Substitutions in an antibody Fv against a DUF1579 domain-containing protein

The target is a DUF1579 domain-containing protein: MDLYGWLVGSWEMQTVRHLDDGTTEESTGEIHFGWVLEGRAIQDIWIRPKRPAPSTMYGTTLRIFDPGIGGWHIIWSDPLNQDYSRQIGRAEGKDIVQVGEDSRGLKARWRFTEITADSFHWIGEERPSDSDPWQITYEHFARRTGP

The starting Fv, numbered sequentially along each chain: VH: EVQLVESGGGLIQPGGSLRLSCVVSGFTVSNYRISWIRQAPGKGLEWVSVIGYEDRTLYADSVKGRFTISRDSSQNTLYLQMNSLRAEDTAVYYCARLLIFFDAWGQGTLVTVSS VL: DIQMTQSPSPLSASVGDRVTITCQASQDIGISLNWYQQKPGKAPKLLIHDADTLQAGVPSRFSGSGSGTDFTFTISSLQPEDIATYYCQQQYRTPYTFGGGTKVEIK

Predicted complex (target, then binder):
């Protein structure tokens, strides 16, 4: 039930987008997590770049535990980009792994790794099919800024 | 406490090779982005190379094909193998952690390329 | 590659003066600009990230502003310990690039 509760609070992050030519594009951001639905779900608000700069991503993730599957429903919505996706989240050792499809129908894997009380390394990967290797698309290097 | 300590600098003739080391403590070298950044005497800062997740590497055009960045997680050490050295490679070489920003730097090691 | 043009270089000022350094990017980099201080014989130290955000422990007399291509770094009241070379650096896209530096001296 409490797989994501350590996230509650505010974070700053550096996003690294991996481009097709092998170079990277970076931006700062902020994320805010809180309990919603009277503790039945955790929700974030994800803002990139960091305010007060004009946002190019402004979205929310809702995470809800389902005892029937032993995992968490993950529902991402970004109305600035009309980007919507759904994944299932579970613990994997010390990491958290979220698997589903992105808005284009590619297999997607989002992982929280290197987790501490005040930091994490988030890794986003995609592949066309289960037989294809994962390819990195995004990383987030996050550091807690407040409760 | 985060520390980075460079070594391996020295005097070398043009066309020669040299390997720099950067021993880190207070964090695991394989889990972070780490760069080499150099500064020619009396000049500004120039980014050289970065190594990141799953040993993905990027290089400045001025060193591409001649320099190789690598790391050894068991020794918590970053390396820069420099081949085909030129006079314009003369600089103090810093290793720096790139977590969100270049937030921790070593004190540097001097490489002099001269006849 | 994104070129960073920094001015003035060098700069002389008296203790207590307001010091302003500018940095211009060859293309729009949003707010992805950092400022570093380097004292002689020492490694650079990050002062400001994301154009205007001070690192913890950095005195409030330091400030930054700007977005897009034009950025400004200000010391509101120059102190003797602020003698150093200051560098801007873009972190929008690899290869990361630095300005040429501004050496600040007390006259």
């Amino acid at each position: 039930m409490d797989l994501y509760g350590w996230l509650v609070g505010s974070w700053e992050m550096q996003t690294v987008r991996h481009l097709d030519d092998g170079t990277t594009e970076e931006s700062t951001g902020e994320i805010h997590f809180g309990w919603v639905l009277e503790g039945r779900a955790i929700q974030d608000i994800w803002i990139r770049p960091k305010r007060p700069a004009p946002s190019t991503m402004y979205g929310t993730t809702l995470r809800i535990f389902d005892p029937g599957i032993g995992g968490w429903h993950i529902i991402w919505s970004d109305p600035l980009n009309q980007d919507y996706s759904r994944q299932i989240g579970r613990a994997e050792g010390k990491d958290i792994v979220q698997v589903g499809e992105d808005s284009r129908g590619l297999k997607a894997r989002w992982r929280f790794t290197e987790i501490t009380a005040d930091s994490f390394h988030w890794i986003g990967e995609e592949r066309p099919s289960d037989s294809d290797p994962w390819q990195i698309t995004y990383e987030h290097f996050a550091r807690r800024t407040g409760p | 406490e985060v520390q980075l300590v460079e070594s391996g600098g020295g005097l070398i003739q043009p066309g020669g090779s040299l390997r720099l080391s950067c021993v880190v403590s207070g964090f695991t070298v394989s889990n972070y982005r780490i760069s080499w950044i150099r500064q020619a005497p009396g000049k500004g800062l120039e980014w050289v190379s970065v190594i990141g997740y799953e040993d993905r590497t990027l290089y400045a055009d001025s060193v591409k094909g001649r320099f190789t960045i690598s790391r050894d997680s068991s020794q918590n050490t970053l390396y820069l193998q420099m081949n085909s050295l030129r006079a314009e490679d003369t600089a103090v070489y810093y290793c720096a952690r790139l977590l969100i920003f270049f937030d921790a730097w070593g004190q540097g090691t001097l490489v002099t390329v001269s006849s | 590659d994104i070129q960073m043009t920094q001015s003035p270089s060098p700069l002389s000022a008296s203790v207590g003066d307001r010091v302003t350094i500018t940095c211009q990017a060859s293309q729009d980099i949003g707010i992805s600009l950092n400022w570093y201080q380097q004292k002689p014989g020492k490694a650079p130290k990050l002062l400001i990230h994301d154009a205007d955000t001070l690192q913890a422990g950095v005195p409030s007399r330091f400030s930054g502003s700007g977005s897009g291509t034009d950025f400004t770094f200000t010391i509101s009241s120059l102190q003797p310990e602020d003698i150093a070379t200051y560098y801007c650096q873009q972190q929008y896209r690899t290869p990361y690039t630095f300005g040429g530096g501004t050496k600040v001296e007390i006259k």

Every structure and every effect on binding described here is computed, not measured.

1. The first step changes Y to Q at position H:53, L to K at H:58 and L to G at H:99 (H: and L: mark the heavy and light chains; unprefixed residues are the target's). H:Y53 hydrogen-bonds to R111 and lies against H121, I123 and I136, H:L58 grazes G22 through T24, and H:L99 rests on F141. On this prediction, the substitutions would make binding much weaker. No reliable pose emerges, though lost hydrophobic contact is a plausible cause.

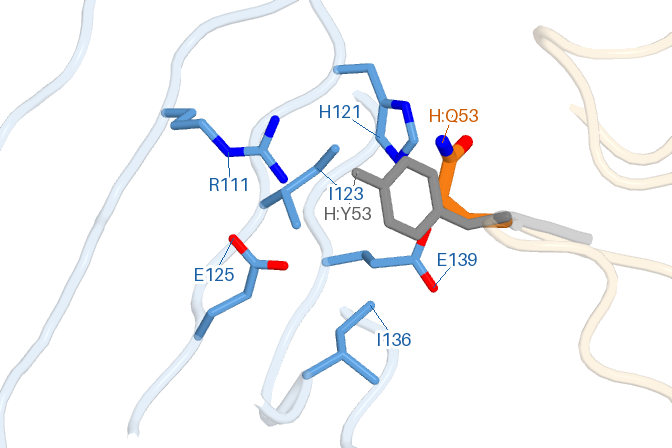
Y to Q at H:53, overlaid on the parent's pose near R111, I123 and I136, with the old side chain gray, the new one orange and target residues blue. Dashes in these pictures mark polar contacts in a single prediction; only those that persist from model to model count as bonds in the text.

2. The starting design remains the parent, meaning the best so far. Y to Q at position H:53 now accompanies F to D at H:101, which brushes Q14, and S to R at L:32, which brushes E26 and S27. From what the model says, this set likely diminishes binding greatly. The variant cannot be placed confidently. The glutamine shared with step 1 is a suspect, but is never tested alone.

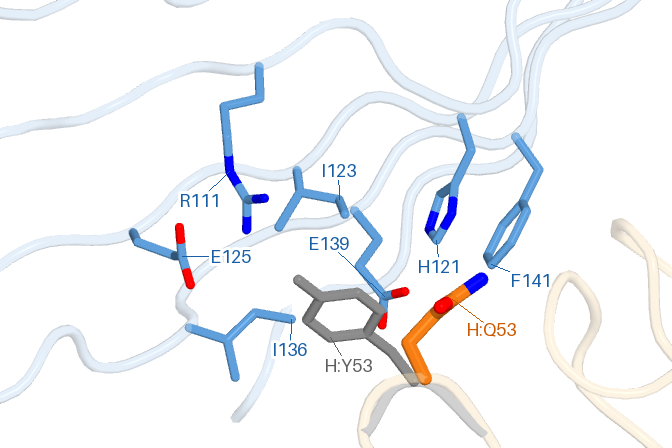
Y to Q at H:53, superimposed on the parent's pose beside R111, H121 and I136.

3. Next come N to M at position H:31, I to Y at L:31 and D to K at L:50. H:N31 hydrogen-bonds to E114, L:I31 touches A53, and L:D50 meets T28 and forms a salt bridge with K50. Following these substitutions, the modelled complex is far less stable. Its geometry is uncertain, but a lysine facing K50 would presumably turn attraction into repulsion.

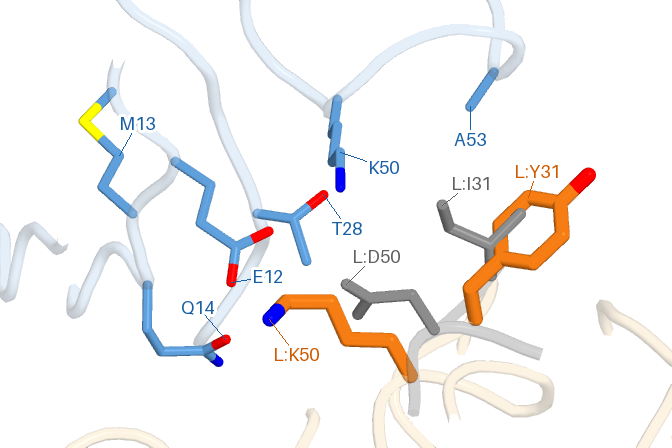
D to K at L:50 and I to Y at L:31, with T28, K50 and A53.

4. This step changes N to R at position H:31, R to L at H:33 and F to L at H:101. H:N31 bonds to E114, H:R33 pairs with E26 and leans on F141, and H:F101 skims Q14. The variant is predicted to bind less strongly than the parent. With no dependable pose, contacts cannot explain why.

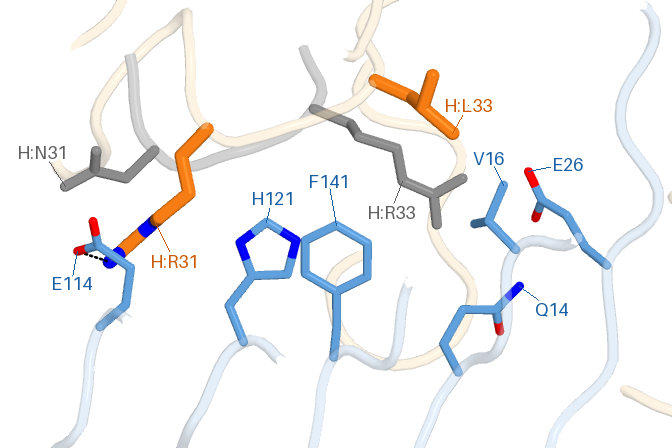
R to L at H:33 and N to R at H:31, with E26, E114 and F141.

5. Here the substitutions are N to S at position H:31, R to H at H:33 and G to E at L:30. The asparagine engages E114, the arginine engages E26 and F141, and the glycine has no lasting contact. On the model's estimate, this variant may well bind far more tightly, and it becomes the parent. H:S31 keeps the E114 bond and adds a backbone hydrogen bond to H121, while H:H33 stays on F141 and bonds to E139 instead of E26. Elsewhere, H:Y32 reaches F141, H:Y53 bonds to E125 and H:L58 meets T23. The shorter heavy-chain residues may let the loops settle closer, although no single substitution can be credited.

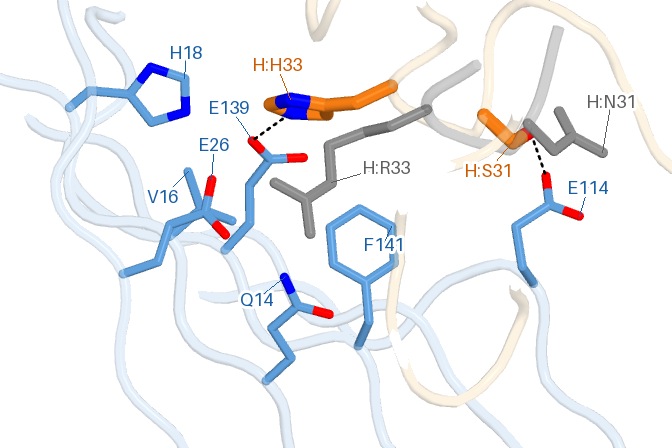
R to H at H:33 and N to S at H:31, with E26, E114, E139 and F141.

6. S to K at position H:31 comes with L to M at H:99 and F to H at H:101. In this parent, H:S31 bonds to E114 and H121, H:L99 touches F141, and H:F101 lies against E12, M13 and R143. With these changes, predicted binding gets much worse, and no trustworthy pose results. Lysine may be too long for the serine's site, and histidine may be too polar to replace phenylalanine.

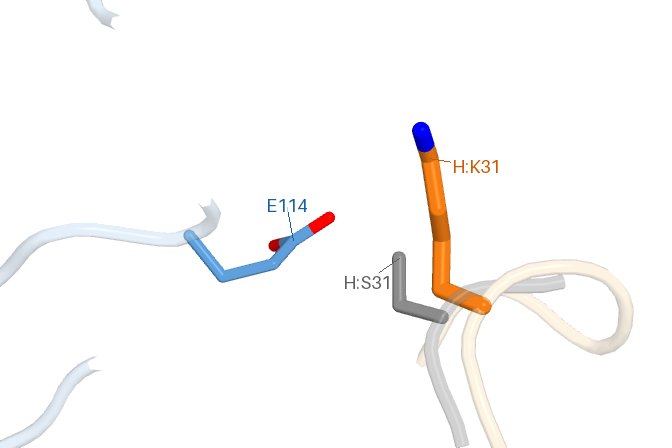
S to K at H:31, beside E114.

7. This step makes F to Y at position H:101, F to W at H:102 and D to S at L:50. H:F101 contacts E12, M13 and R143, H:F102 covers S119, F141 and A142, and L:D50 meets T28 and pairs with K50. On this prediction, binding would be about the same, so the parent stays. Both new rings keep the old contacts, with H:Y101 adding a hydrogen bond to E12 and H:W102 reaching R143. H:101 and H:102 may thus offset the salt bridge that L:S50 gives up.

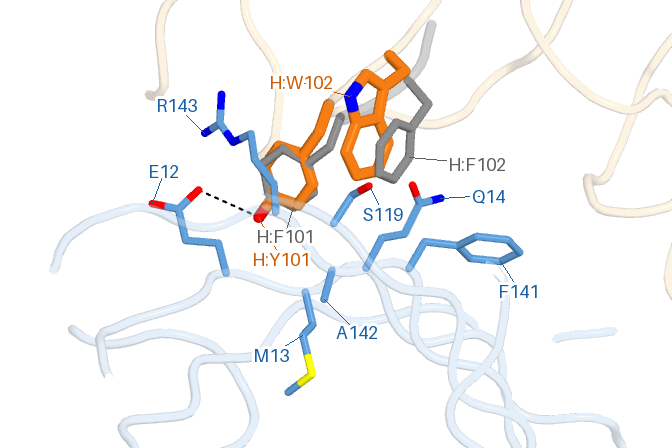
F to Y at H:101 and F to W at H:102, with E12, S119, F141 and R143.

8. The substitutions are Y to V at position H:53, Q to T at L:91 and Y to H at L:96. H:Y53 bonds to R111 and E125 while lying on I123 and I136, and both light-chain residues bond to E26. From what the model says, the combination likely diminishes binding. H:V53 touches I136 and E139 without the tyrosine's hydrogen bonds, L:T91 only grazes E26, and L:H96 keeps its bond. The missing polar contacts probably outweigh gains such as a bond from H:R56 to the target's H18.

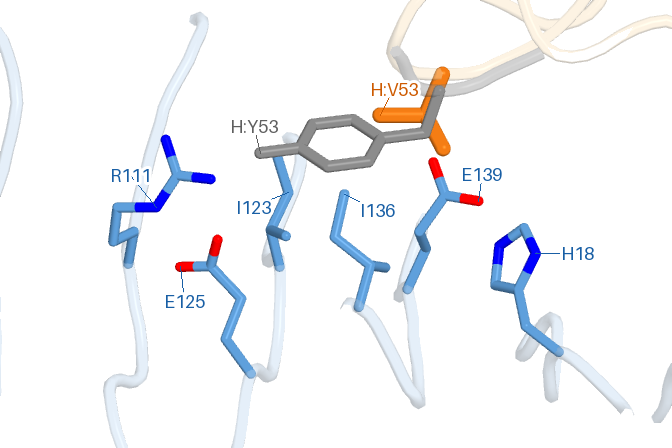
Y to V at H:53, with R111, I123, E125, I136 and E139.

9. S to Y at position H:31 joins L to R at H:98 and Y to H at L:96. The serine bonds to E114 and H121, the leucine skims Q14, and the tyrosine bonds to and rests against E26. Following these substitutions, the computed complex is much less stable. The E114 and E26 bonds survive, but the H121 bond disappears, as does packing by L:96 on E26 and by H:F102 on S119. H:R98 still only skims Q14. Bulk at H:31 or an unpartnered charge at H:98 could be responsible.

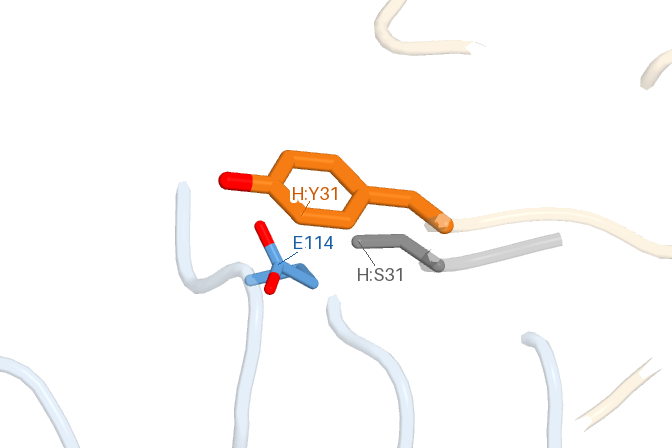
S to Y at H:31, beside E114.

10. Next are L to A at position H:58, F to A at H:101 and D to E at L:50. H:L58 sits on T23, H:F101 on E12, M13 and R143, and L:D50 contacts T28 and K50. The variant is expected to bind far less strongly than the parent. Its placement is unresolved, but trimming hydrophobic side chains to methyl groups probably sacrifices buried surface.

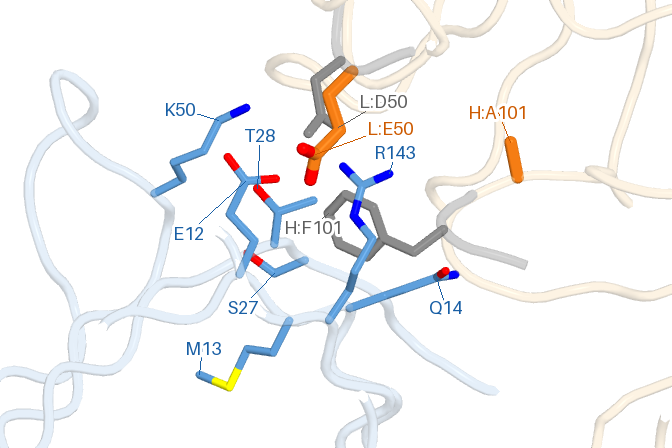
F to A at H:101 and D to E at L:50, overlaid on the parent's pose near E12, M13, T28, K50 and R143.

11. Y to Q at position H:53 is combined with L to F at H:98 and R to L at L:93. H:Y53 spans R111, I123, E125 and I136, H:L98 brushes Q14, and L:R93 forms a salt bridge with E25. As modelled, this variant may well bind far less tightly than the parent. There is no firm pose to inspect, but removing both the aromatic ring and the charge opposite E25 is a reasonable explanation.

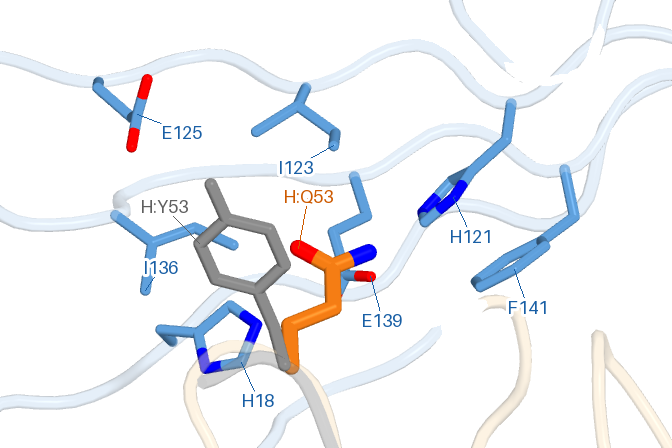
Y to Q at H:53, laid onto the parent's pose near I123, E125 and I136.

12. This step changes E to R at position H:54, D to H at H:103 and P to R at L:95. H:E54 sits near the like-charged E125, and the other two make no persistent target contact. Here predicted binding gets much better, and the variant becomes the parent. H:H33 gains contact with V16, and H:F101 gains a backbone hydrogen bond to R143, while the bonds from H:S31 to H121 and L:Q91 to E26 lapse. The contacts do not really explain the gain: H:R54 also faces like charges, R109 and R111, and H:H103 and L:R95 have no steady partners. A more positive binder may simply suit this glutamate-rich surface.

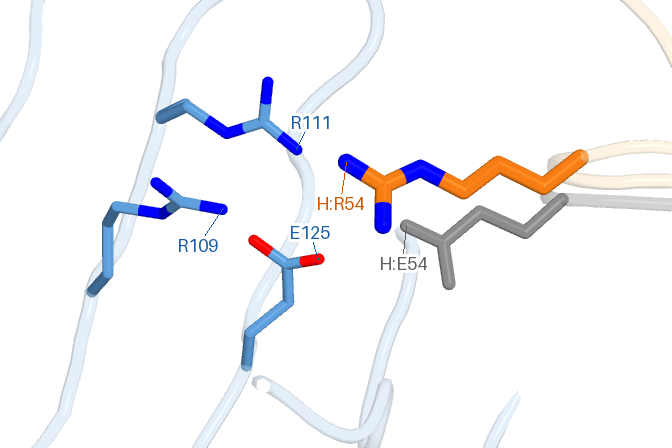
E to R at H:54, with R109, R111 and E125.

13. The substitutions are S to R at position H:31, F to Y at H:101 and T to G at L:53. H:S31 bonds to E114, H:F101 nestles among E12, M13, Q14, T28 and R143, and L:T53 grazes K50. On this prediction, they would make binding weaker. H:R31 touches E114 without a hydrogen bond, H:Y101 keeps its packing but loses the backbone bond to R143, and H:F102 slips off R143. Tyrosine appears tolerated in step 7, which casts some suspicion on the large residue at H:31.

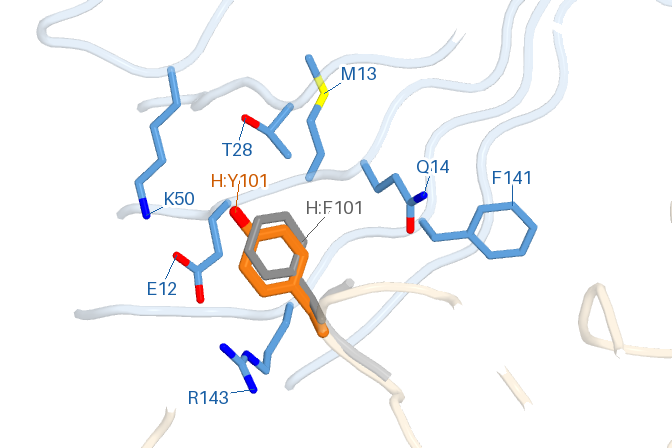
F to Y at H:101, with E12, M13, Q14, T28 and R143.

14. Y to F at position H:53 comes with R to G at H:54 and L to N at H:58. The tyrosine bonds to R111 and E125, the arginine lies near R109 and R111, and the leucine rests on T23. From what the model says, this set likely diminishes binding. H:F53 still covers I123 and I136 but makes no hydrogen bonds, H:G54 has no steady contact, and H:N58 only brushes G22 and T23. This suggests that the tyrosine hydroxyl matters, though lost charge and packing may contribute.

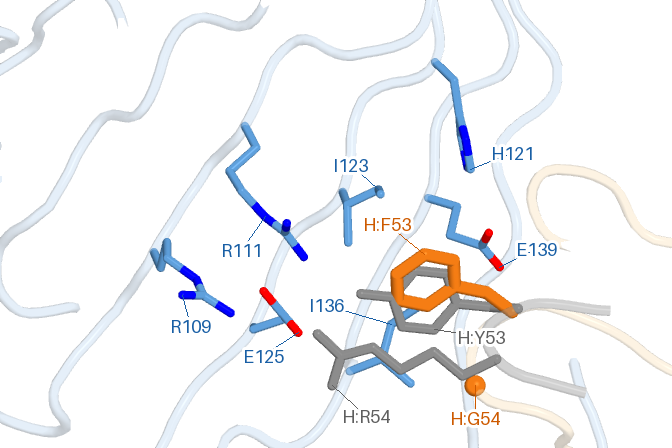
Y to F at H:53 and R to G at H:54, with R109, R111, I123, E125 and I136.

15. Next come L to V at position H:58, D to E at L:50 and Y to F at L:92. H:L58 touches T23, L:D50 hydrogen-bonds to T28, and L:Y92 bonds to E25 while pairing backbones with E26. Following these substitutions, the predicted complex is less stable. Of those contacts only the E25 hydrogen bond is lost, and others appear, including L:Q91 to E26. The missing hydroxyl is the likeliest cause, though it is not isolated.

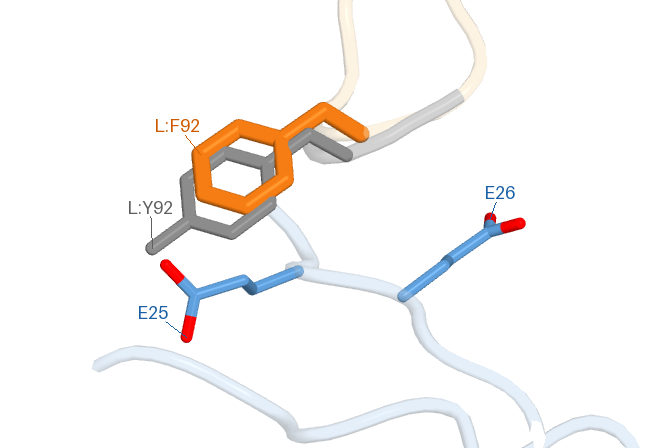
Y to F at L:92, with E25 and E26.

16. This step makes R to L at position H:54, F to Y at H:102 and R to G at L:93. H:R54 neighbours R109 and R111, H:F102 covers S119 and F141 through R143, and L:R93 pairs with E25. The variant is predicted to bind much less strongly than the parent. H:Y102 bonds to the backbone of F120 and A142 but leaves R143, H:L54 finds no steady partner, and L:G93 merely grazes T24. H:F101 also loses T28 and its R143 bond. Losing the salt bridge and positive charge probably outweighs the new hydrogen bonds.

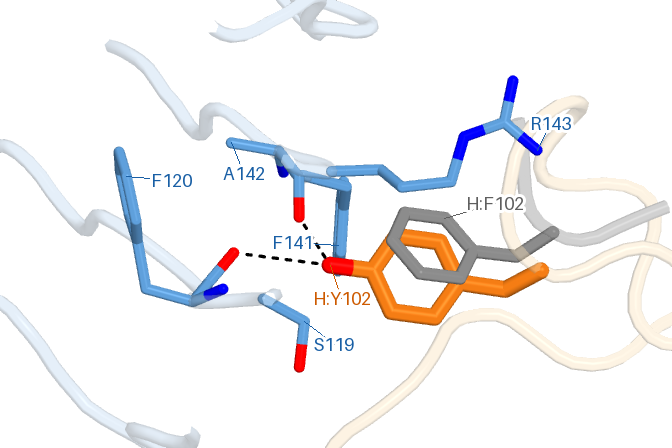
F to Y at H:102, with S119, F120, F141, A142 and R143.

The best design overall comes from step 12 and is predicted to bind far better than the start. It carries H:S31, H:H33 and L:E30 from step 5, plus H:R54, H:H103 and L:R95: VH: EVQLVESGGGLIQPGGSLRLSCVVSGFTVSSYHISWIRQAPGKGLEWVSVIGYRDRTLYADSVKGRFTISRDSSQNTLYLQMNSLRAEDTAVYYCARLLIFFHAWGQGTLVTVSS VL: DIQMTQSPSPLSASVGDRVTITCQASQDIEISLNWYQQKPGKAPKLLIHDADTLQAGVPSRFSGSGSGTDFTFTISSLQPEDIATYYCQQQYRTRYTFGGGTKVEIK

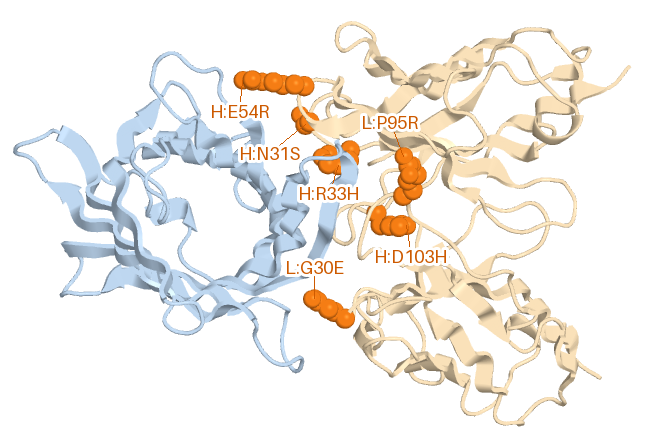
The final complex, with the target pale blue, the binder pale orange and side chains that differ from the start as orange spheres.

The predictions favor aromatic and other hydrophobic side chains laid across the target's strands. That means rings at H:101 and H:102, covering E12 through Q14 and F141 through R143, supported by H:Y32 and H:L99 on F141 and H:L58 on T23. At H:53 they favor tyrosine, which covers I123 and I136 while bonding to R111 and E125.

Among polar contacts, they favor a small hydrogen-bonding residue at H:31 for E114, histidine at H:33 for E139, and aspartate at L:50 for T28. L:Y92, L:R93, L:T94 and L:Y96 hold T24 through E26 with backbone pairing, hydroxyls and a salt bridge. Added positive charge may also help, even away from direct contacts.

They disfavor variants with bulk at H:31, small or polar replacements for the rings at H:53 and H:101, lysine at L:50, no hydroxyl at H:53 or L:92, or no arginine at L:93. Because every step bundles substitutions, each preference remains an inference.